# Recognition of a Streptomycetaceae transposase by a nanobody

The starting design was a 121-residue nanobody set against a transposase from Streptomycetaceae, possibly a single domain of that protein. The structures described here, and every effect on binding, were computed rather than measured. Numbering is sequential along each chain and follows no antibody scheme.

Target sequence: MAVEFVGIDPNTDRDHCPTVWADAEAQEILLQGWKPSPETQTECEGSSPANGPVPDSEAIVRIPARMIPMIREACDAVERAQLR

Starting nanobody: QVQLVESGGGLVQAGGSLRLSCAASGFTSEIKFMHWYRQAPGKEREWVAAISMRSGYTHYADSVKGRFTISRDNAKNTVYLQMNSLKPEDTAVYYCNVQTVDSSRRFGEYWGQGTQVTVSS

Predicted structure:
Amino acid sequence: MAVEFVGIDPNTDRDHCPTVWADAEAQEILLQGWKPSPETQTECEGSSPANGPVPDSEAIVRIPARMIPMIREACDAVERAQLR
Amino acid sequence: QVQLVESGGGLVQAGGSLRLSCAASGFTSEIKFMHWYRQAPGKEREWVAAISMRSGYTHYADSVKGRFTISRDNAKNTVYLQMNSLKPEDTAVYYCNVQTVDSSRRFGEYWGQGTQVTVSS
């Protein structure tokens, strides 16, 4: 099974909670997060070296800092799979 | 048969310290994360701190950062919350929370019954 659940926001009531997975086969981290405000979206787009606004195939998401331990574990899981 | 037992709560003067413990037993699934939450009277439950059981990664709510330290003992499936420089606003029932993933990759979440911490001014 390629996608492995790693962690979910400890401070959200389970309706559309920020979540992180590791996909070792794809060598990717998967993130579910909140949509940013239009102001945050504009700020991110303005500071990015990428050309143009975020396309429809991509998204910016907000992840609360309390997810940091889970994101770090997801990173480690992907790196461990690379060494195999 | 799963149990989470918090202990170490009590009454302490402002500026004092307490150490909370949460012992997890009866789990057949791997414990991935353990958390502390707290709930003051008339307020919503708030997250306080997290630790990852595999690597020991931690994070803290801004209101406790620098004063509280979460730690773990994997051999005992136990986490601790060292609470220093306590303030009256830290008064709450403190709850242990355990997040698991079983062999079928299913998420589980478990709560203790809580331990009271009261900080007098």
């Amino acid at each position: 099974m390629a996608v492995e659940f790693v962690g979910i926001d400890p401070n959200t009531d389970r309706d559309h909670c920020p979540t992180v997975w590791a996909d070792a086969e794809a060598q990717e981290i998967l993130l579910q997060g909140w949509k940013p405000s239009p102001e945050t979206q504009t700020e991110c787009e303005g500071s990015s070296p990428a050309n143009g606004p975020v396309p429809d195939s991509e998204a910016i998401v907000r992840i609360p800092a309390r997810m940091i331990p889970m994101i770090r574990e997801a990173c480690d899981a992907v790196e461990r799979a690379q060494l195999r | 048969q799963v149990q989470l037992v918090e202990s170490g709560g009590g009454l302490v003067q402002a500026g004092g310290s307490l150490r909370l413990s949460c012992a997890a037993s009866g789990f057949t699934s791997e414990i991935k994360f353990m958390h502390w939450y707290r709930q003051a009277p008339g307020k919503e439950r708030e997250w306080v701190a997290a630790i990852s059981m595999r690597s020991g990664y931690t994070h803290y709510a801004d209101s406790v950062k620098g004063r509280f330290t979460i730690s773990r003992d994997n051999a005992k499936n136990t986490v601790y919350l060292q609470m220093n420089s306590l303030k009256p606003e830290d008064t709450a029932v403190y709850y242990c929370n355990v997040q698991t993933v079983d062999s079928s990759r299913r998420f589980g979440e478990y709560w203790g019954q809580g331990t009271q911490v009261t900080v007098s001014s």

The nanobody sat across two neighbouring surfaces. Its CDR2 residues Ser52, Arg54, Ser55, Tyr57 and His59, with Phe33 of CDR1, lay along a helical stretch of the target from Ala65 to Arg80. Near the target's N-terminal strand and the following loop, binder Val101 and Phe107 met target Phe5, while binder His35, Tyr37 and Trp47 gathered around target Pro10. Each candidate was made from the best design so far, called the incumbent.

1. R54Y/Y57A changed CDR2. Arg54 had rested against the like-charged target Arg80, while Tyr57 had covered target Pro69, Arg72, Glu73 and Asp76, hydrogen-bonding to the last. The prediction was a large regression from the incumbent. No reliable pose emerged, so the new contacts were unknown. Loss of the broad tyrosine contact was a plausible cause, although the substitutions were not separated.

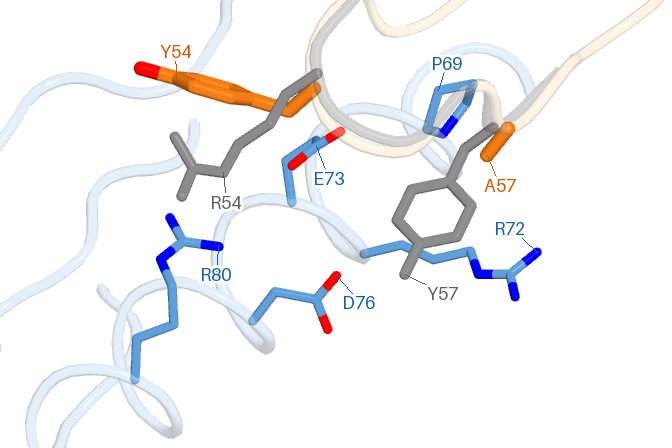
R54Y/Y57A is laid onto the earlier pose, with old side chains gray, new ones orange, and target Pro69, Arg72, Glu73, Asp76 and Arg80 blue. Each close-up shows one of several predicted models, with close polar atoms joined by dashes; the text follows the consensus of the predictions, so the two can differ.

2. R54H/F107A replaced the same arginine and the CDR3 ring that had touched target Phe5, Ile8 and Arg14. The target was expected to find this candidate a looser partner. His54 only grazed target Glu73 and Arg80, and Ala107 retained Phe5 alone. Reduced cover of the strand probably mattered, despite a new hydrogen bond from binder Arg105 to the backbone of target Ala2.

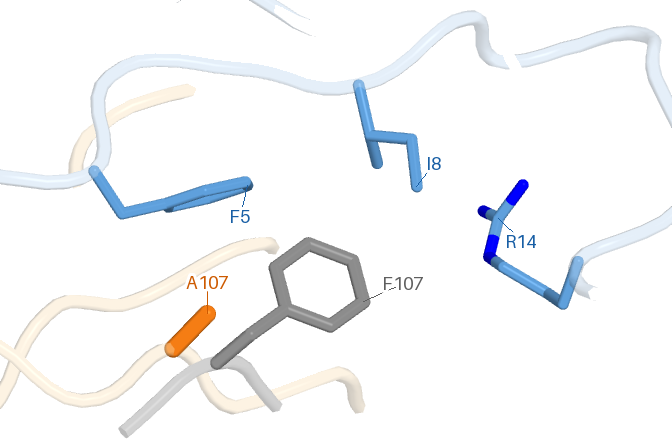
F107A is shown with target Phe5, Ile8 and Arg14.

3. D102S/S104R altered CDR3 residues that had made no lasting contact with the target. The nanobody carrying them roughly matched the incumbent in predicted binding and was not retained. Neither new side chain engaged the target, which probably explained why the shift toward positive charge counted for so little.

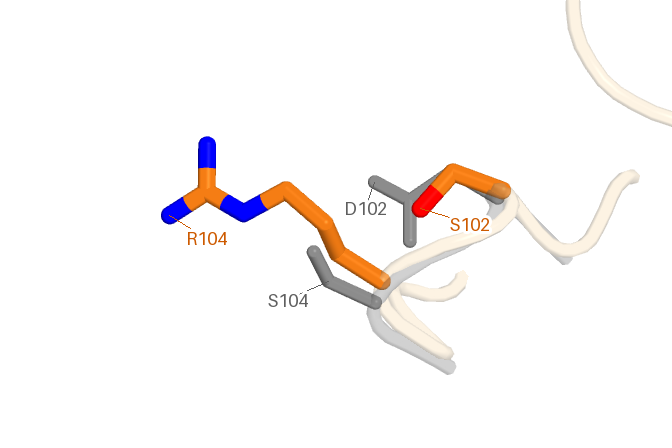
D102S/S104R is shown, with no target residue near enough to draw.

4. K32I/S55A replaced a CDR1 lysine that had brushed target Glu4 and a CDR2 serine that had hydrogen-bonded to target Glu73 through both backbone and side chain. The candidate was predicted to come out ahead, and it became the incumbent. Ile32 lightly touched target Phe5 and Val6, and Ala55 kept the backbone bond. Binder Gln99 gained a hydrogen bond to the backbone of target Ile8, while binder His59 and Asn97 reached target Ile68 and Pro10, respectively. Some contacts lapsed, including the bond from binder Tyr37 to the backbone of target Pro10. The benefit may have come from this resettling, with neither substitution separately responsible on the evidence available.

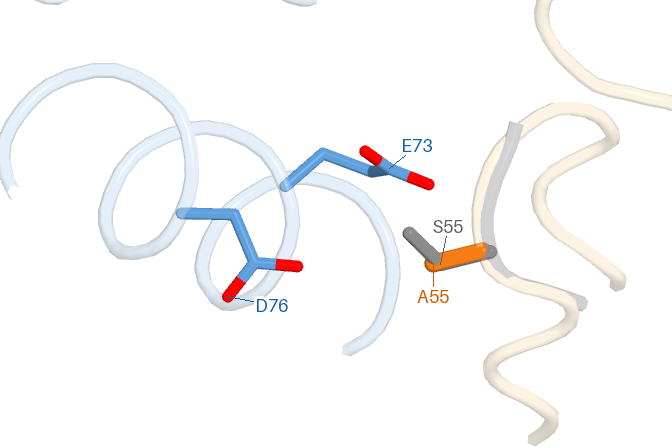
S55A is shown beside target Glu73 and Asp76.

5. R54K/E109S exchanged the arginine near target Arg80 and removed a CDR3 glutamate that by then touched target Pro10 and hydrogen-bonded to the backbone of Asn11. The change seemed to do little to computed binding, and the incumbent stayed. Lys54 preserved the like-charge pairing, Ser109 made no steady contact, and binder Tyr37 gained a bond to target Asn11. The glutamate's contacts appeared dispensable or replaceable.

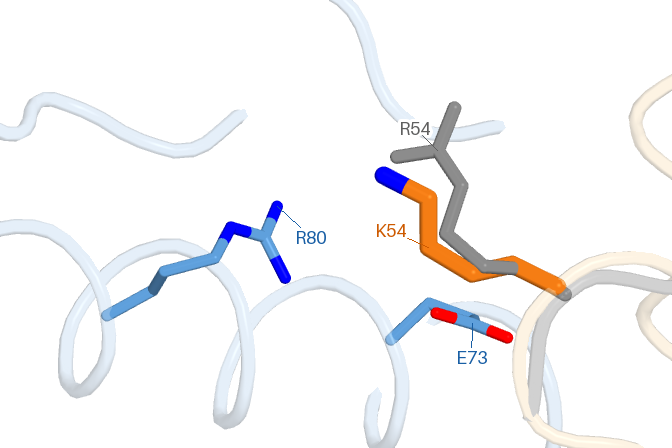
R54K is shown with target Glu73 and Arg80.

6. V101L/F107Y enlarged two CDR3 residues. Val101 no longer touched the target consistently, whereas Phe107 lay against target Phe5 and Ile8. The calculation indicated an improvement, and both substitutions were carried forward. Leu101 reached target Phe5, and Tyr107 kept the earlier ring's partners. The longer aliphatic chain plausibly completed a hydrophobic cluster, though the added hydroxyl might also have contributed.

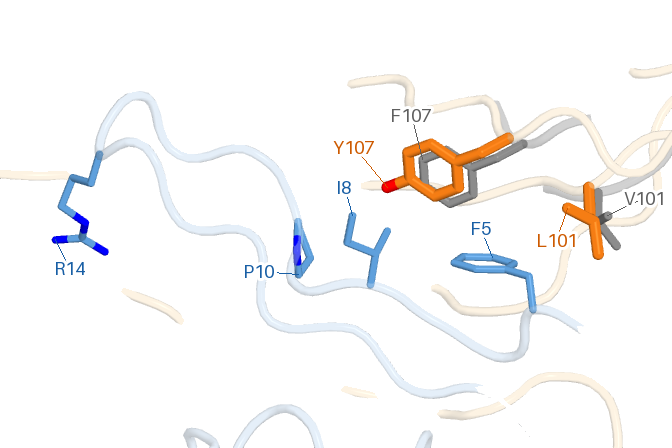
V101L/F107Y is shown among target Phe5, Ile8, Pro10 and Arg14.

7. R105G/Y107W removed a CDR3 arginine that had formed a salt bridge with target Glu4 and enlarged the ring lying on target Phe5 and Ile8. With these built in, the nanobody was modelled as a looser partner than the incumbent. Gly105 made no steady contact, while Trp107 met the same residues as tyrosine. The lost charge pair, a more flexible loop or the bulkier ring could each have been responsible.

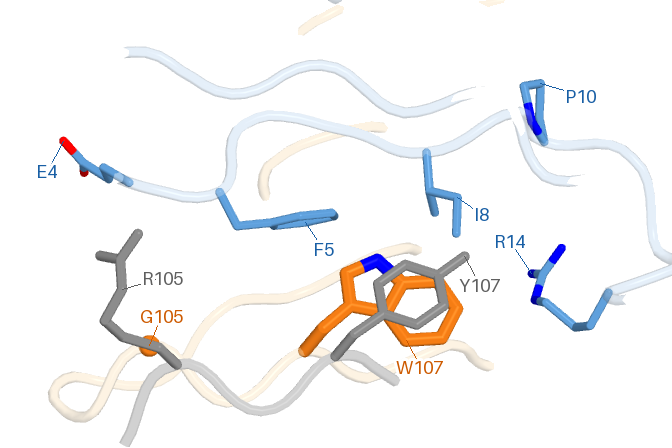
R105G/Y107W is shown with target Glu4, Phe5, Ile8, Pro10 and Arg14.

8. L101T/Y107F replaced the leucine touching target Phe5 and restored the original ring against target Phe5 and Ile8. This candidate fell far short of the incumbent in predicted binding. Phe107 held those contacts, but Thr101 disengaged, and binder Gln99 lost its bond to target Ile8. A short, polar residue at position 101 seemed poorly suited to the hydrophobic patch, although the simultaneous loss of the tyrosine hydroxyl left this uncertain.

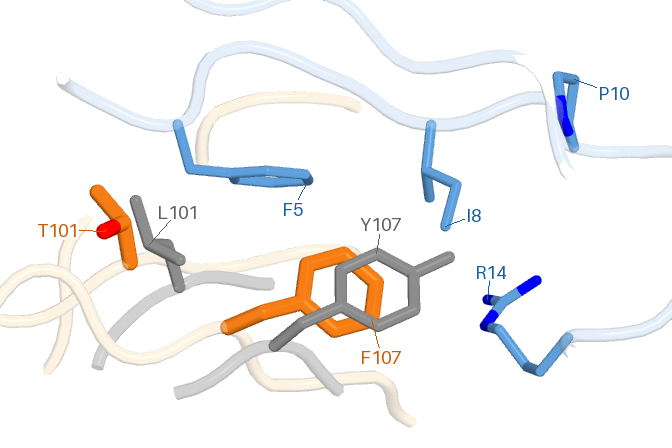
L101T/Y107F is shown beside target Phe5, Ile8, Pro10 and Arg14.

9. Y57L/L101A altered the tyrosine spanning the target helix from Pro69 to Asp76 and the leucine on target Phe5. In a test, the candidate would be expected to finish far behind the incumbent. It could not be placed with confidence. Leucine lacks tyrosine's flat ring and hydroxyl, and alanine has little reach, so both sides of the interface may have suffered together.

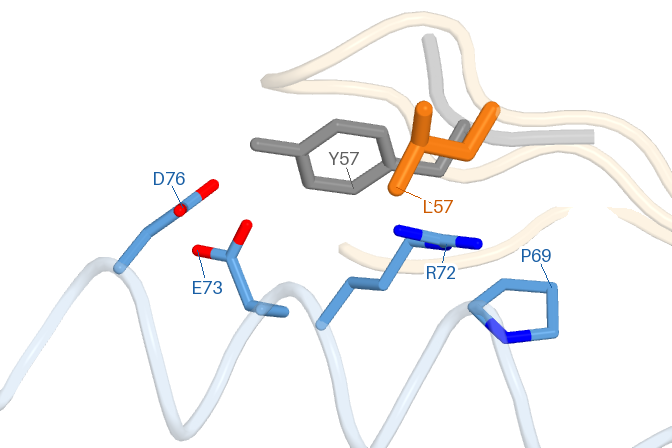
Y57L is shown with target Pro69, Arg72, Glu73 and Asp76.

10. H35I/E109R changed two neighbours of target Pro10, the CDR1 histidine and the glutamate that also bonded to the backbone of target Asn11. The change appeared to hurt predicted binding severely. Ile35 still touched the proline, while Arg109 only skimmed target Ile8, Thr12 and Cys17. Because serine had been tolerated at position 109, the bulky positive arginine or the missing histidine was a likelier cause than loss of glutamate itself.

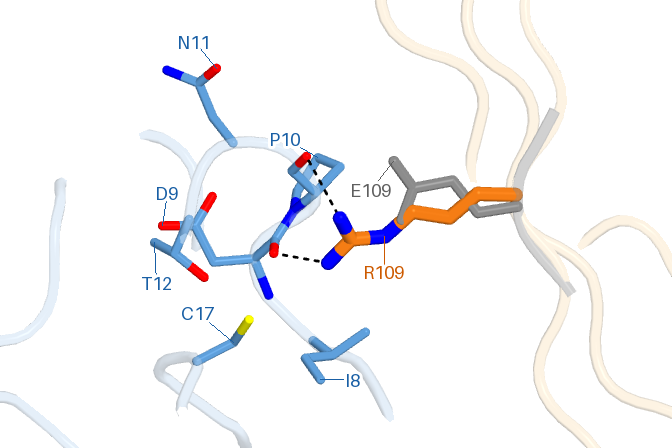
E109R is shown with target Ile8, Asp9, Pro10, Asn11, Thr12 and Cys17.

11. A55H/N97W placed rings at Ala55, whose backbone had bonded to target Glu73, and at Asn97 of CDR3, which had touched target Pro10. The computed result was a regression from the incumbent. His55 added packing and hydrogen bonds with target Glu73 and Asp76, and Trp97 stayed on the proline. Binder Arg105 lost its salt bridge, and binder Glu109 its bond to the target loop. The new contacts did not explain the decline, though crowding or the cost of burying polar groups might have.

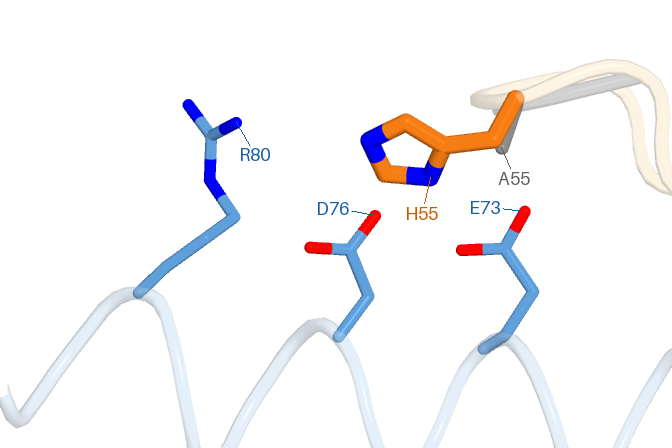
A55H is shown beside target Glu73, Asp76 and Arg80.

12. S52L/Y57D replaced a CDR2 serine hydrogen-bonded to target Glu73 and the tyrosine lying along the same helix. The target was predicted to find this a much looser partner. No dependable pose was obtained. Aspartate would have brought negative charge near target Glu73 and Asp76, and leucine could not have supplied the serine's hydrogen bond, so either might have been damaging.

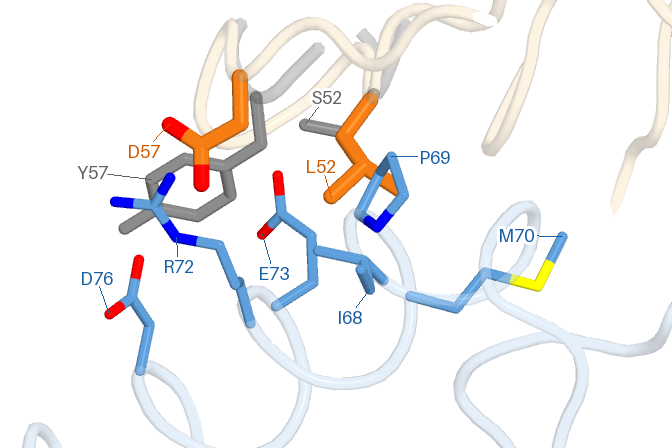
S52L/Y57D is laid onto the earlier pose beside target Ile68, Pro69, Met70, Arg72, Glu73 and Asp76.

13. H59F/Q99I made two polar positions hydrophobic. His59 in CDR2 had rested on target Ala65, Ile68 and Pro69, and Gln99 in CDR3 had bonded to the backbone of target Ile8. The resulting nanobody greatly underperformed the incumbent in modelled binding. Its placement was uncertain. An isoleucine side chain cannot hydrogen-bond to the strand, which offered one explanation, and a poor fit of phenylalanine offered another.

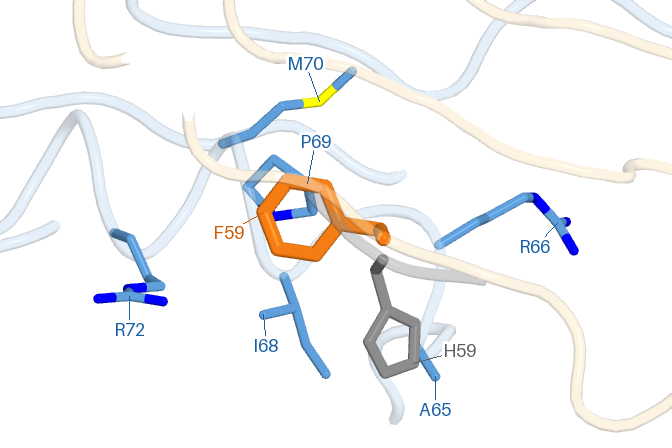
H59F is laid onto the earlier pose near target Ala65, Arg66, Ile68, Pro69, Met70 and Arg72.

14. H59M/Q99K put flexible side chains in place of the same helix-facing histidine and strand-bonded glutamine. This candidate was expected to trail the incumbent by a wide margin. Met59 preserved the histidine's contacts, whereas Lys99 found no stable partner, and binder Glu109 lost contacts with the target loop. The pattern implicated the missing bond to target Ile8 without proving it decisive.

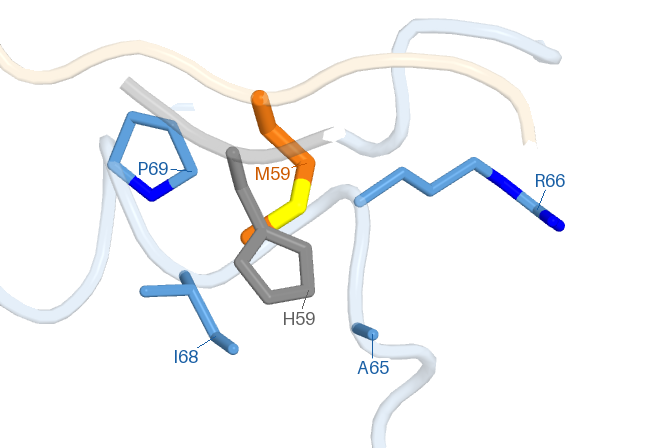
H59M is shown with target Ala65, Arg66, Ile68 and Pro69.

15. Y57Q/Q99L replaced the tyrosine that covered the helix and bonded to target Asp76, together with the glutamine bonded to target Ile8. The substitutions seemed to do great harm to predicted binding. The pose was too uncertain to assign contacts. Glutamine probably could not reproduce the ring's packing, and leucine had no polar side-chain group to offer the strand.

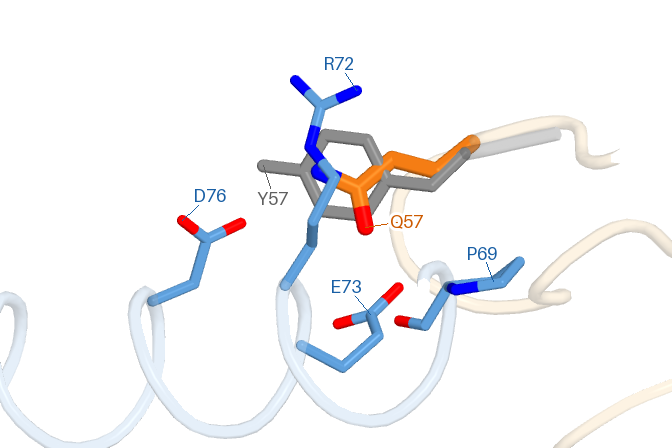
Y57Q is laid onto the earlier pose beside target Pro69, Arg72, Glu73 and Asp76.

16. E30R/N97F reversed the charge of a CDR1 residue with no lasting target contact and replaced the asparagine on target Pro10. The prediction was an improvement, and this candidate became the incumbent. Arg30 remained unengaged, while Phe97 lay against the proline. Binder Tyr37 gained hydrogen bonds to target Asn11 and the Pro10 backbone, although binder Arg105 lost its salt bridge and Glu109 its loop bond. Aromatic rings often pair well with proline, and phenylalanine may have fitted more easily than tryptophan. Longer-range attraction between Arg30 and the acidic target was also possible.

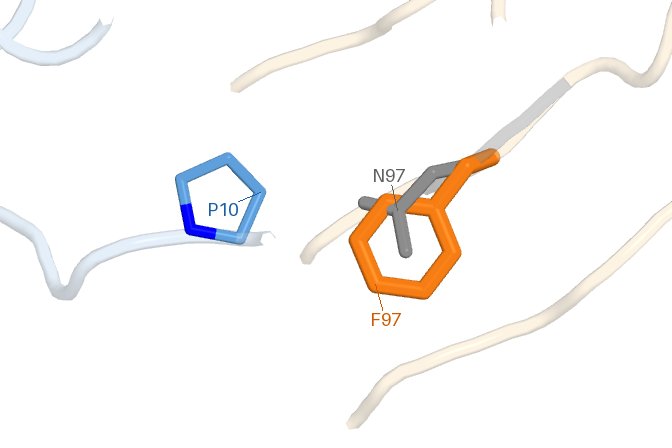
N97F is shown beside target Pro10.

17. H35M/Y107L removed the rings that had met target Pro10 and target Phe5 and Ile8, respectively. The nanobody so altered was computed to be a looser partner. Both replacements kept those neighbours, but binder Tyr37 lost its bond to the backbone of target Pro10. Flat rings may have fitted these surfaces better, though the contacts alone could not establish that.

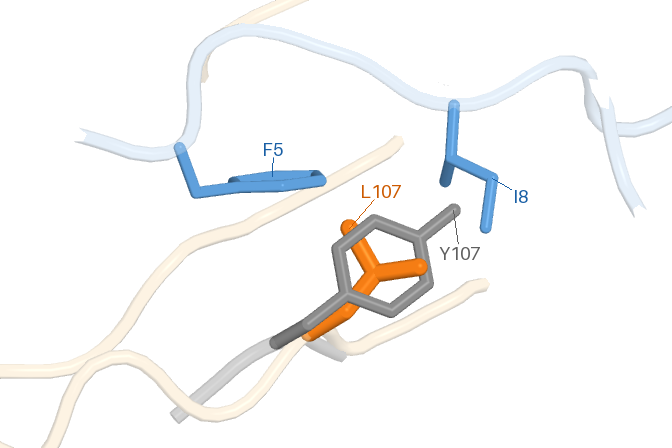
Y107L is shown with target Phe5 and Ile8.

18. F97L/R105E replaced the phenylalanine on target Pro10 and the arginine that by then touched target Met1. This candidate about equalled the incumbent in predicted binding and was not adopted. Leu97 still met the proline, Glu105 had no steady partner, and binder Tyr37 lost its hydrogen bonds to the loop. Position 97 therefore seemed not to require aromaticity, nor position 105 a positive charge.

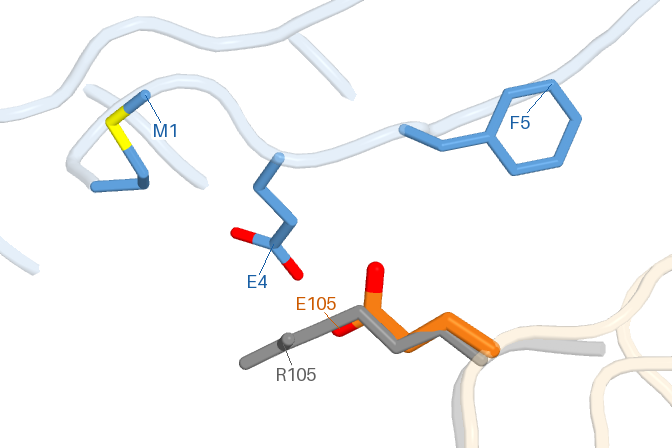
R105E is shown with target Met1, Glu4 and Phe5.

The best design was candidate 16, which carried E30R/K32I/S55A/N97F/V101L/F107Y. It had a confidently modelled interface and was predicted to bind far better than the starting nanobody.

Final sequence: QVQLVESGGGLVQAGGSLRLSCAASGFTSRIIFMHWYRQAPGKEREWVAAISMRAGYTHYADSVKGRFTISRDNAKNTVYLQMNSLKPEDTAVYYCFVQTLDSSRRYGEYWGQGTQVTVSS

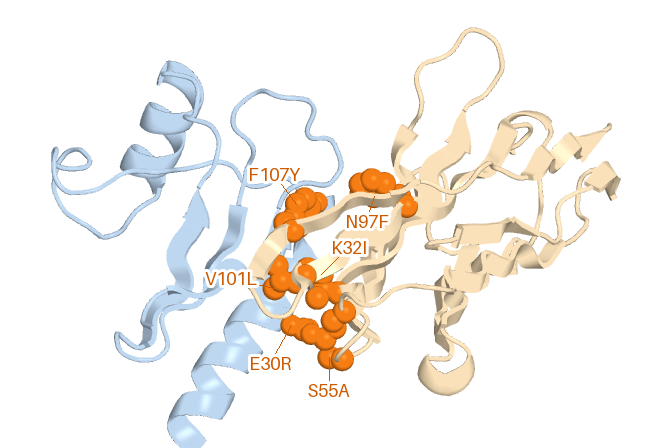
The final complex is shown with the target pale blue, the binder pale orange, and side chains that differ from the start as orange spheres.

Along the target helix, the predictions favored aromatic packing combined with hydrogen bonds to the acidic residues. Binder Tyr57 supplied both, and every candidate that replaced it fared far worse, though always alongside another substitution. Binder Phe33 and His59 covered the surface around target Pro69, while binder Ser52 and the backbone of Ala55 bonded to target Glu73. In the final model, binder Arg54 formed salt bridges with target Glu73 and Asp76, although lysine had earlier been tolerated in its place.

At the strand and loop, the predictions favored a binder glutamine at position 99 to bond with the backbone of target Ile8, with leucine at 101 and tyrosine at 107 to cover target Phe5. Around target Pro10, they favored binder histidine at 35 and a hydrophobic residue such as phenylalanine or leucine at 97. Binder positions 102, 104, 105 and 109 allowed some latitude. Within the limits of paired substitutions, the predictions argued against shortening binder residue 101, removing the rings at 35, 57 or 107, giving up Gln99, or adding bulk at the small positions 52 and 55.